A review of antibody Fv variants against methionine–tRNA ligase

A single phenylalanine is the only aromatic residue at this site on methionine–tRNA ligase. It sits in a loop, on a surface otherwise rich in lysines, glutamates and small side chains. Nothing here rests on measurement: every structure and every effect on binding is predicted.

The target sequence is: MKNLIAFPDFAKIDLRVGEVLTAEKLEKSEKLLRLQVDFGEEIGQRQILAGISQFYNPEDLIGRQVIAIVNLEPRKIMGLESQGMLLAAGEEEAVLLMPDKKIKTGTLIR

The starting Fv is: VH: QVQLVQSGAEVKKPGASVKVSCKAFGYTFIKFRIHWVRQAPGQGLEWVGWINPETGDTNYAQKFQGRVTMTRDTSISTAYMELSRLRSDDTAVYYCAREGVFSDGFAIWGQGTMVTVSS VL: DIQMTQSPSSVSASVGDRVTIACRASESIVIEVNWYQQRPGKAPQLLIYAAVILQSGVPSRFSGSGSGTDFTLTINSLQPEDFATYYCQQSFEEPTTFGGGTKLEIK

Backbone model:
Amino acid sequence: MKNLIAFPDFAKIDLRVGEVLTAEKLEKSEKLLRLQVDFGEEIGQRQILAGISQFYNPEDLIGRQVIAIVNLEPRKIMGLESQGMLLAAGEEEAVLLMPDKKIKTGTLIR
Amino acid sequence: QVQLVQSGAEVKKPGASVKVSCKAFGYTFIKFRIHWVRQAPGQGLEWVGWINPETGDTNYAQKFQGRVTMTRDTSISTAYMELSRLRSDDTAVYYCAREGVFSDGFAIWGQGTMVTVSS
Amino acid sequence: DIQMTQSPSSVSASVGDRVTIACRASESIVIEVNWYQQRPGKAPQLLIYAAVILQSGVPSRFSGSGSGTDFTLTINSLQPEDFATYYCQQSFEEPTTFGGGTKLEIK
Repeated sequence: MKNLIAFPDFAKIDLRVGEVLTAEKLEKSEKLLRLQVDFGEEIGQRQILAGISQFYNPEDLIGRQVIAIVNLEPRKIMGLESQGMLLAAGEEEAVLLMPDKKIKTGTLIR
Repeated sequence: QVQLVQSGAEVKKPGASVKVSCKAFGYTFIKFRIHWVRQAPGQGLEWVGWINPETGDTNYAQKFQGRVTMTRDTSISTAYMELSRLRSDDTAVYYCAREGVFSDGFAIWGQGTMVTVSS
Repeated sequence: DIQMTQSPSSVSASVGDRVTIACRASESIVIEVNWYQQRPGKAPQLLIYAAVILQSGVPSRFSGSGSGTDFTLTINSLQPEDFATYYCQQSFEEPTTFGGGTKLEIK
């Protein structure tokens, strides 16, 4: 188990419900999908590069709600900017987290 | 249980070839690259290359280009590394390793195969 | 190619000590640094990936930090089982490369 943190440390993390608008494999990557994800009017649309290509077909992600951190420093991968990170769980495959029920895109996670 | 199990130790003469196997258990073999890393006695770790078991695509470190061949047999979940024209400085433990689910770090390692090259 | 320079090459410490191992990349990389522990006669084991994330099952006394060119592995409250050699690795670009290793000896 990781060390305990105070609630203010957790509160620094901005987690939102997003909706996948587009998804595509990158031509020269075995792991990365290029996603355009809608996070509502406040946050807007974000490009996210996610290493889930081995476990998800792009077509199956479009329209799906996901959970992502939106205040992570942007990262450049293969010349493309990644502006957030999807949450996933698993040990031998990646399993995306999603809301239990459909909810308004951009909703804050607490 | 996820594991990689390698073939046994080899003793070779200079100029020969060696082929090391790496059998995967407990996960979907074609979903992860297999890397090969070697370690000469008393020395650090040196990357040899990787193979994508799904496609057969490979990428080799420049030092080994032309001498190493990586292959796999997906029907038995096994990767292979063959090193030709062996020299005494190829004496090392050779490991296969698998990337993690969420990172390019090598989360799973085989037990290692000692290859000794001596005249 | 990106070279990883690891220091110190060896360190002696006592049980309970805090030990810090440094790794410097020859070019700026973002966070693609991994740390491994190798006990004598054994295969390496992944401790930390993405510079700061503990691999599953790794004790919380291990931590990583850094970004860019300078990265650090810290062991808080050293235990007898921590006697091993430690390696950093960059996985930012191919060929992936390892640091030269740090041998940790327990007094």

Binder residues carry the prefix H: for the heavy chain or L: for the light chain, and target residues carry none. Numbering runs sequentially along each chain and follows no antibody scheme. Each step is made on the current lead, meaning the best design so far, and is compared with it.

The first step is K to V at position H:31, in CDR-H1, which presumably makes the binder inferior to the starting design in predicted binding. A long, positive side chain becomes a short, branched hydrophobic one. Neither design can be placed reliably on the target, so no contact explains the loss. The lysine stays.

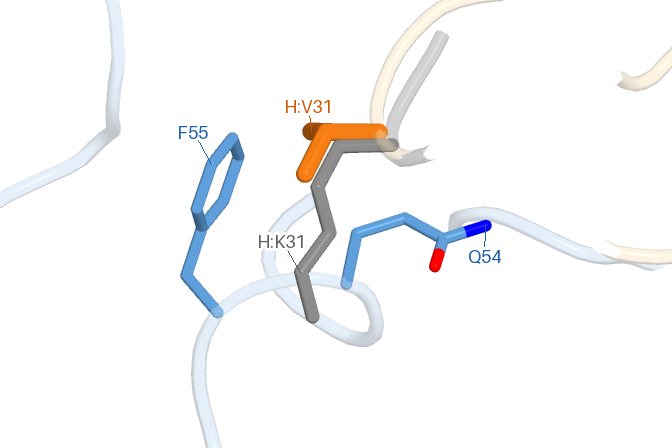
K to V at position H:31 is shown with target Q54 and F55, with the old side chain in gray, the new one in orange and target residues in blue. These views use one predicted model apiece and draw its polar contacts as dashes; a bond that most other predictions lack is treated as absent in the text.

Relative to the current lead, F to T at position H:102, in CDR-H3, makes the predicted interaction weaker. Threonine offers much less nonpolar surface than a phenyl ring, which may matter, but the binding mode is uncertain both before and after. The substitution is dropped.

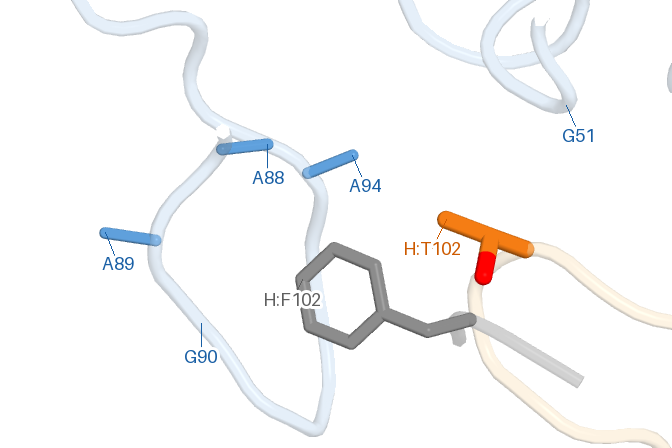
F to T at position H:102 is shown with target G51, A88, A89, G90 and A94.

With R to L at position H:98, at the base of CDR-H3, predicted binding gets worse. The substitution removes a positive charge and a hydrogen-bond donor, though without a dependable model of either complex the loss cannot be tied to a partner. The starting design remains the current lead.

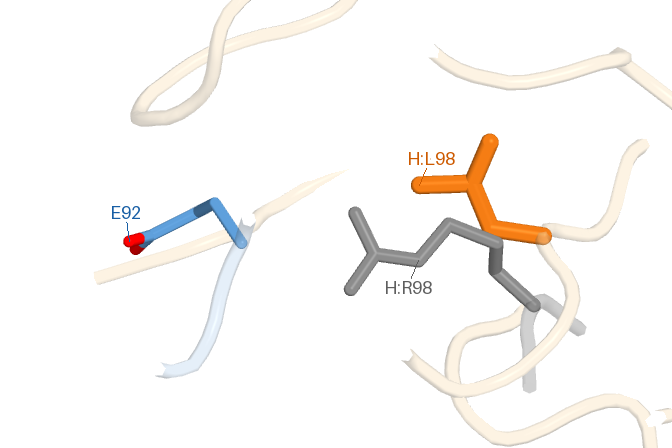
R to L at position H:98 is shown with target E92.

The predicted effect of R to W at position H:33, in CDR-H1, is strongly favorable. With arginine the Fv has no settled placement. With tryptophan it has one, in which H:W33 lies against target S29 and E30 and makes a backbone hydrogen bond with E30. A broad, rigid ring probably gives this loop a better surface to rest on than a flexible charged chain does, even with a glutamate nearby. This variant becomes the current lead.

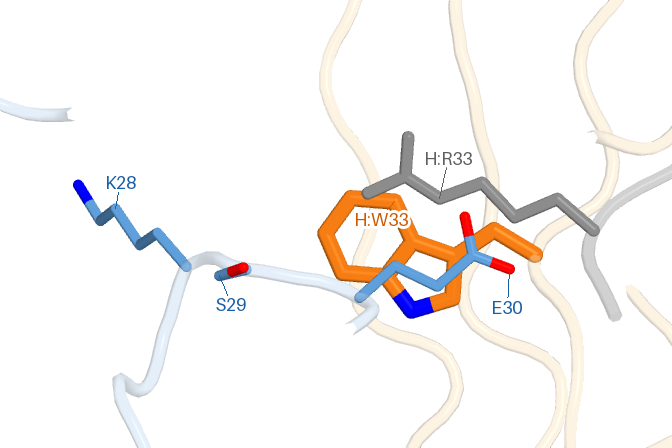
R to W at position H:33 is shown with target K28, S29 and E30.

F to V at position H:102 is expected to leave the binder inferior to the current lead. The phenylalanine covers target A88, A89, G90 and A94, whereas valine only grazes G90. Elsewhere, H:V2 loses its packing against E92, H:R98 its salt bridge with E92, and H:V101 its contact with A94, while L:V30 gains packing against R75. Alanines and glycine project very little, so the binder apparently has to supply the bulk here. H:F102 is retained.

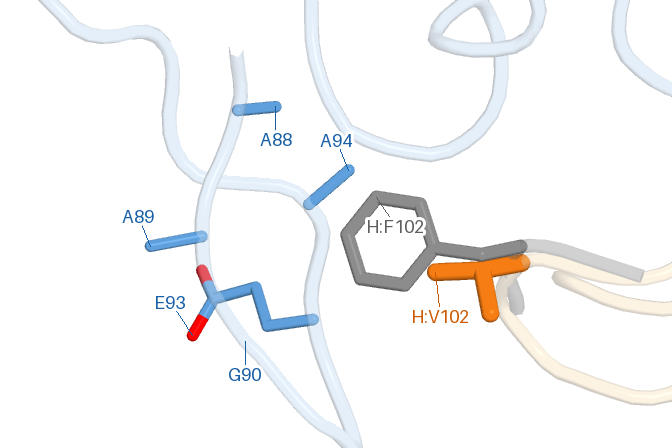
F to V at position H:102 is shown with target A88, A89, G90, E93 and A94.

Compared with the current lead, V to Q at position L:30, in CDR-L1, makes the modelled interaction stronger. Valine hardly reaches target R75, while the longer glutamine rests against K76 and hydrogen-bonds to its backbone. In addition, L:I31 now packs against R75, and H:D104 forms a salt bridge with target K31. The gain plausibly comes from extra reach and an amide that can pair with exposed main chain. L:Q30 is carried forward.

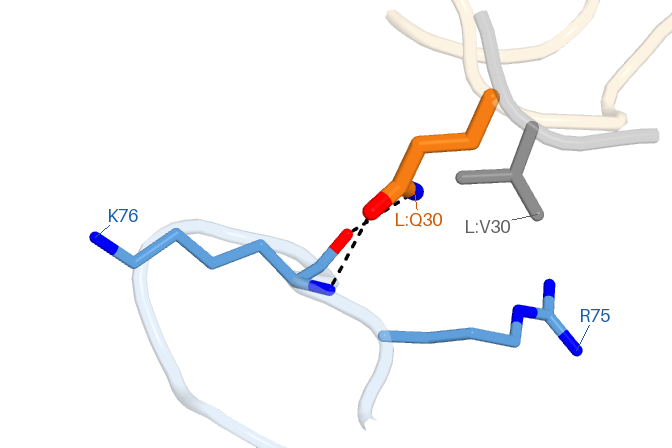
V to Q at position L:30 is shown with target R75 and K76.

When it comes to V to R at position H:101, in CDR-H3, predicted binding gets much worse. The valine nestles among target F55, E91, E92, E93 and A94, and with arginine the complex can no longer be modelled with confidence. The glutamates might seem to invite a positive charge, but the likelier reading is that this space suits a compact nonpolar group. The valine stays.

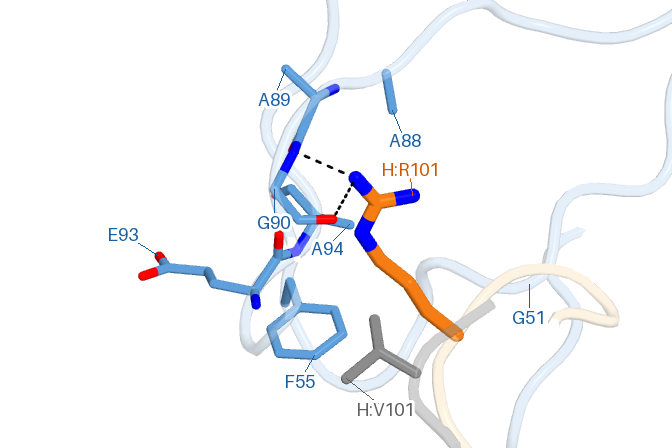
V to R at position H:101 is shown with target G51, F55, A88, A89, G90, E93 and A94.

For V to I at position H:101, the computed effect on binding is unfavorable. Isoleucine keeps the valine's contacts with target F55, E92, E93 and A94 but loses the one with E91. Since the chemistry is nearly unchanged, the result suggests a close fit with little room for even an extra methylene. The current lead stands.

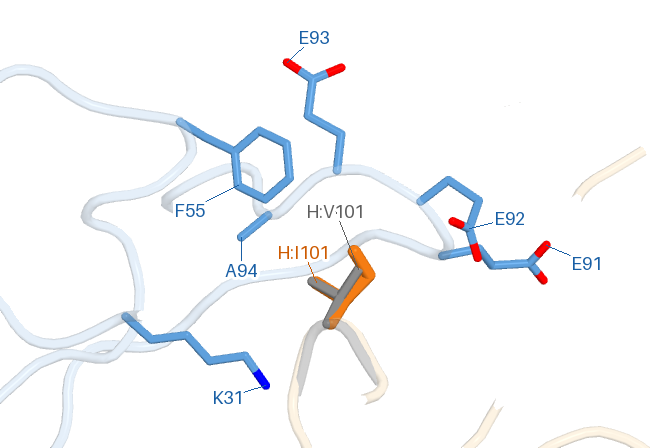
V to I at position H:101 is shown with target K31, F55 and E91 through A94.

Together, V to T at position H:101 and F to H at position H:102 are expected to make the binder far inferior to the current lead. The original pair spans target F55 and the stretch from A88 to A94, while the variant finds no reliable placement. Both replacements roughly preserve shape and add polarity, which hints that this patch needs hydrophobic partners. Neither can be blamed alone, and both are dropped.

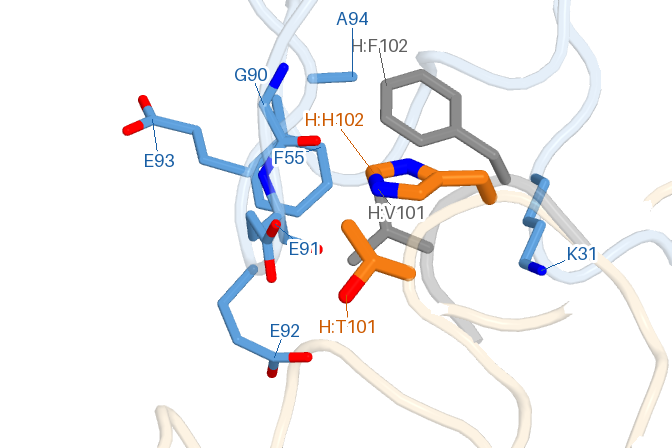
V to T at position H:101 and F to H at position H:102 are laid onto the earlier design's pose, with target K31, F55 and G90 through A94.

Against the current lead, K to L at position H:31 makes the predicted interaction neither stronger nor weaker. Both residues make a backbone hydrogen bond with target Q54, so that contact does not seem to need the charge. Valine fares worse here in the first step, perhaps because it branches next to the backbone, although that comparison involves a different lead. The lysine is kept.

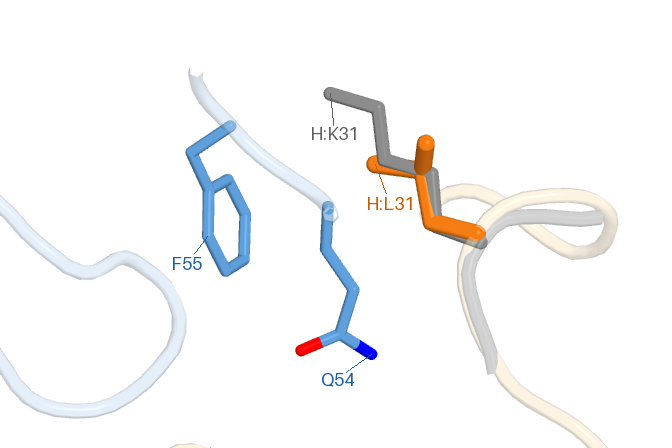
K to L at position H:31 is shown with target Q54 and F55.

With I to V at position L:31, in CDR-L1, predicted binding stays about where it was. Isoleucine packs against target R75, and the shorter valine only brushes it. That packing therefore appears to contribute little. The current lead keeps its isoleucine.

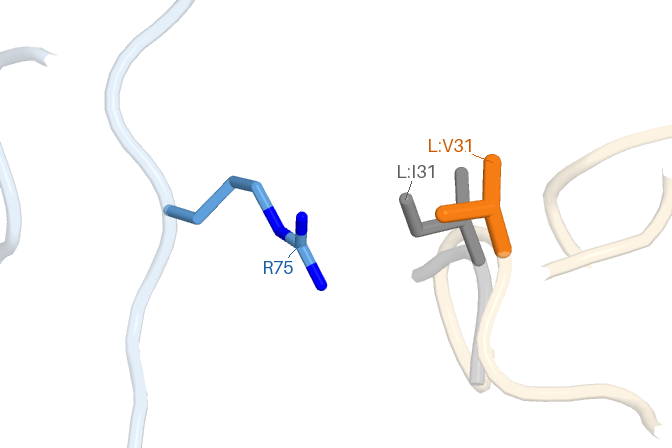
I to V at position L:31 is shown with target R75.

For F to L at position H:102, the predicted effect on binding is strongly unfavorable. Where the ring lies across target A88, A89, G90 and A94, leucine only skims G90 and E91. As with valine here, H:V2 and H:R98 lose their contacts with E92, and H:V101 no longer rests on A94. Hydrophobicity alone thus seems insufficient, and the flat ring may also hold neighboring residues in place. The phenylalanine stays.

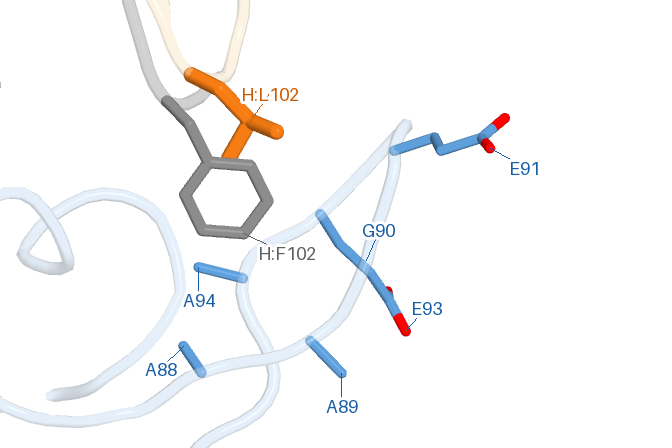
F to L at position H:102 is shown with target A88 through E91, E93 and A94.

In combination, E to K at position H:99, in CDR-H3, and E to D at position L:32, in CDR-L1, are predicted to make the binder superior to the current lead. H:E99 forms a salt bridge with target K31 but sits close to the like charge of E30. Lysine instead pairs with E30 and packs against K31. Nearby, H:V101 gains a backbone hydrogen bond with target K31, and H:D104 loses its salt bridge to that residue. At L:32, either acid pairs with target R75. Turning repulsion from E30 into attraction is a plausible source of the gain, but neither substitution is tested alone. Both are carried forward.

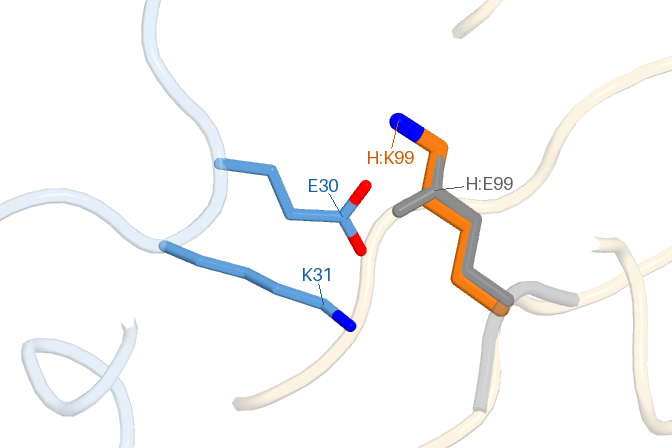
E to K at position H:99 is shown with target E30 and K31.

Relative to the current lead, F to Y at position L:92, in CDR-L3, leaves the modelled interaction about as strong as before. Either ring makes only glancing contact with target K76, and the added hydroxyl appears to find no partner. The substitution is not kept.

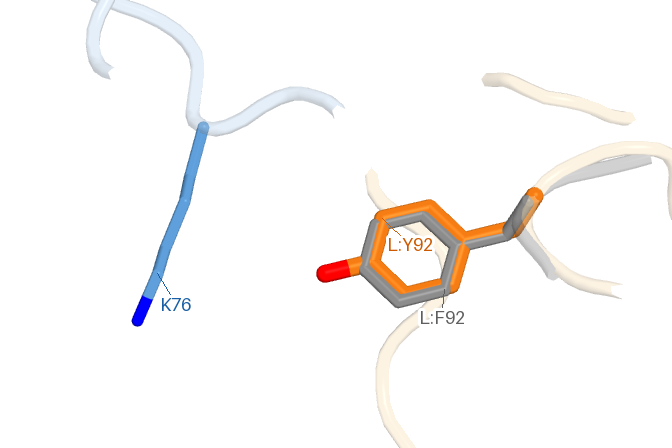
F to Y at position L:92 is shown with target K76.

With F to K at position H:32, in CDR-H1, computed binding gets much worse. The phenylalanine lies against target Q54 and F55. Lysine stays against Q54 and adds a hydrogen bond to it, but gives up F55. H:K31 also loses its packing against F55, while H:V101 gains contact with E91. The new polar contact apparently cannot make up for lost packing against the site's only aromatic ring. H:F32 is retained.

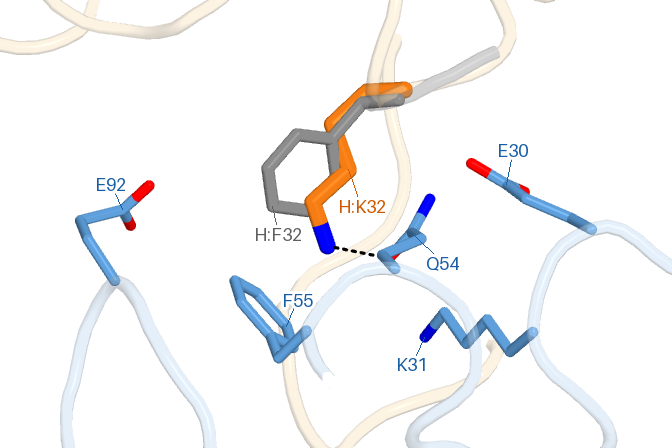
F to K at position H:32 is shown with target E30, K31, Q54, F55 and E92.

The best design in the series combines R to W at position H:33, E to K at position H:99, V to Q at position L:30 and E to D at position L:32. It is predicted to bind far better than the starting Fv, and its interface is modelled with confidence.

Its sequence is: VH: QVQLVQSGAEVKKPGASVKVSCKAFGYTFIKFWIHWVRQAPGQGLEWVGWINPETGDTNYAQKFQGRVTMTRDTSISTAYMELSRLRSDDTAVYYCARKGVFSDGFAIWGQGTMVTVSS VL: DIQMTQSPSSVSASVGDRVTIACRASESIQIDVNWYQQRPGKAPQLLIYAAVILQSGVPSRFSGSGSGTDFTLTINSLQPEDFATYYCQQSFEEPTTFGGGTKLEIK

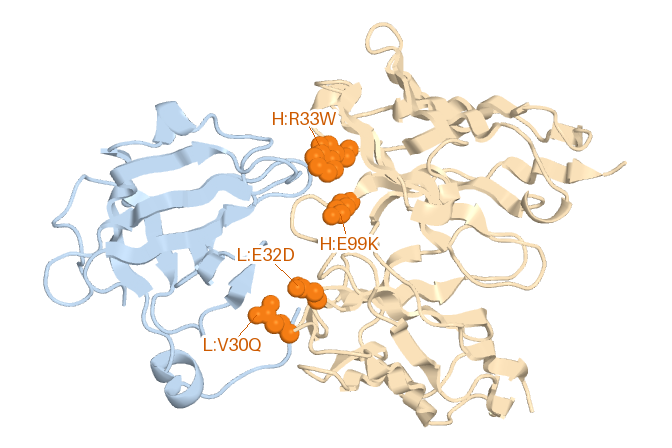
The whole final complex is shown with the target in pale blue, the binder in pale orange and the side chains that differ from the start as orange spheres.

The predictions favor an interface carried mainly by closely fitted nonpolar residues of the heavy chain. These are tryptophan at H:33 against target K28 to E30, phenylalanine at H:32 against Q54 and F55, a compact valine at H:101 between F55 and the loop from E92 to A94, and phenylalanine at H:102 over the alanines and G90. Around them, the favored design matches charges, with H:R98 opposite E92, H:K99 opposite E30 and an acid at L:32 opposite R75, while glutamine at L:30 reaches the backbone of K76.

Leucine at H:31, valine at L:31 and tyrosine at L:92 appear tolerated without benefit. The predictions argue against arginine at H:33, against trading the rings at H:32 and H:102 for nonaromatic side chains, and against anything larger, or probably more polar, than valine at H:101. A nearby glutamate is not by itself a reason to add a positive charge.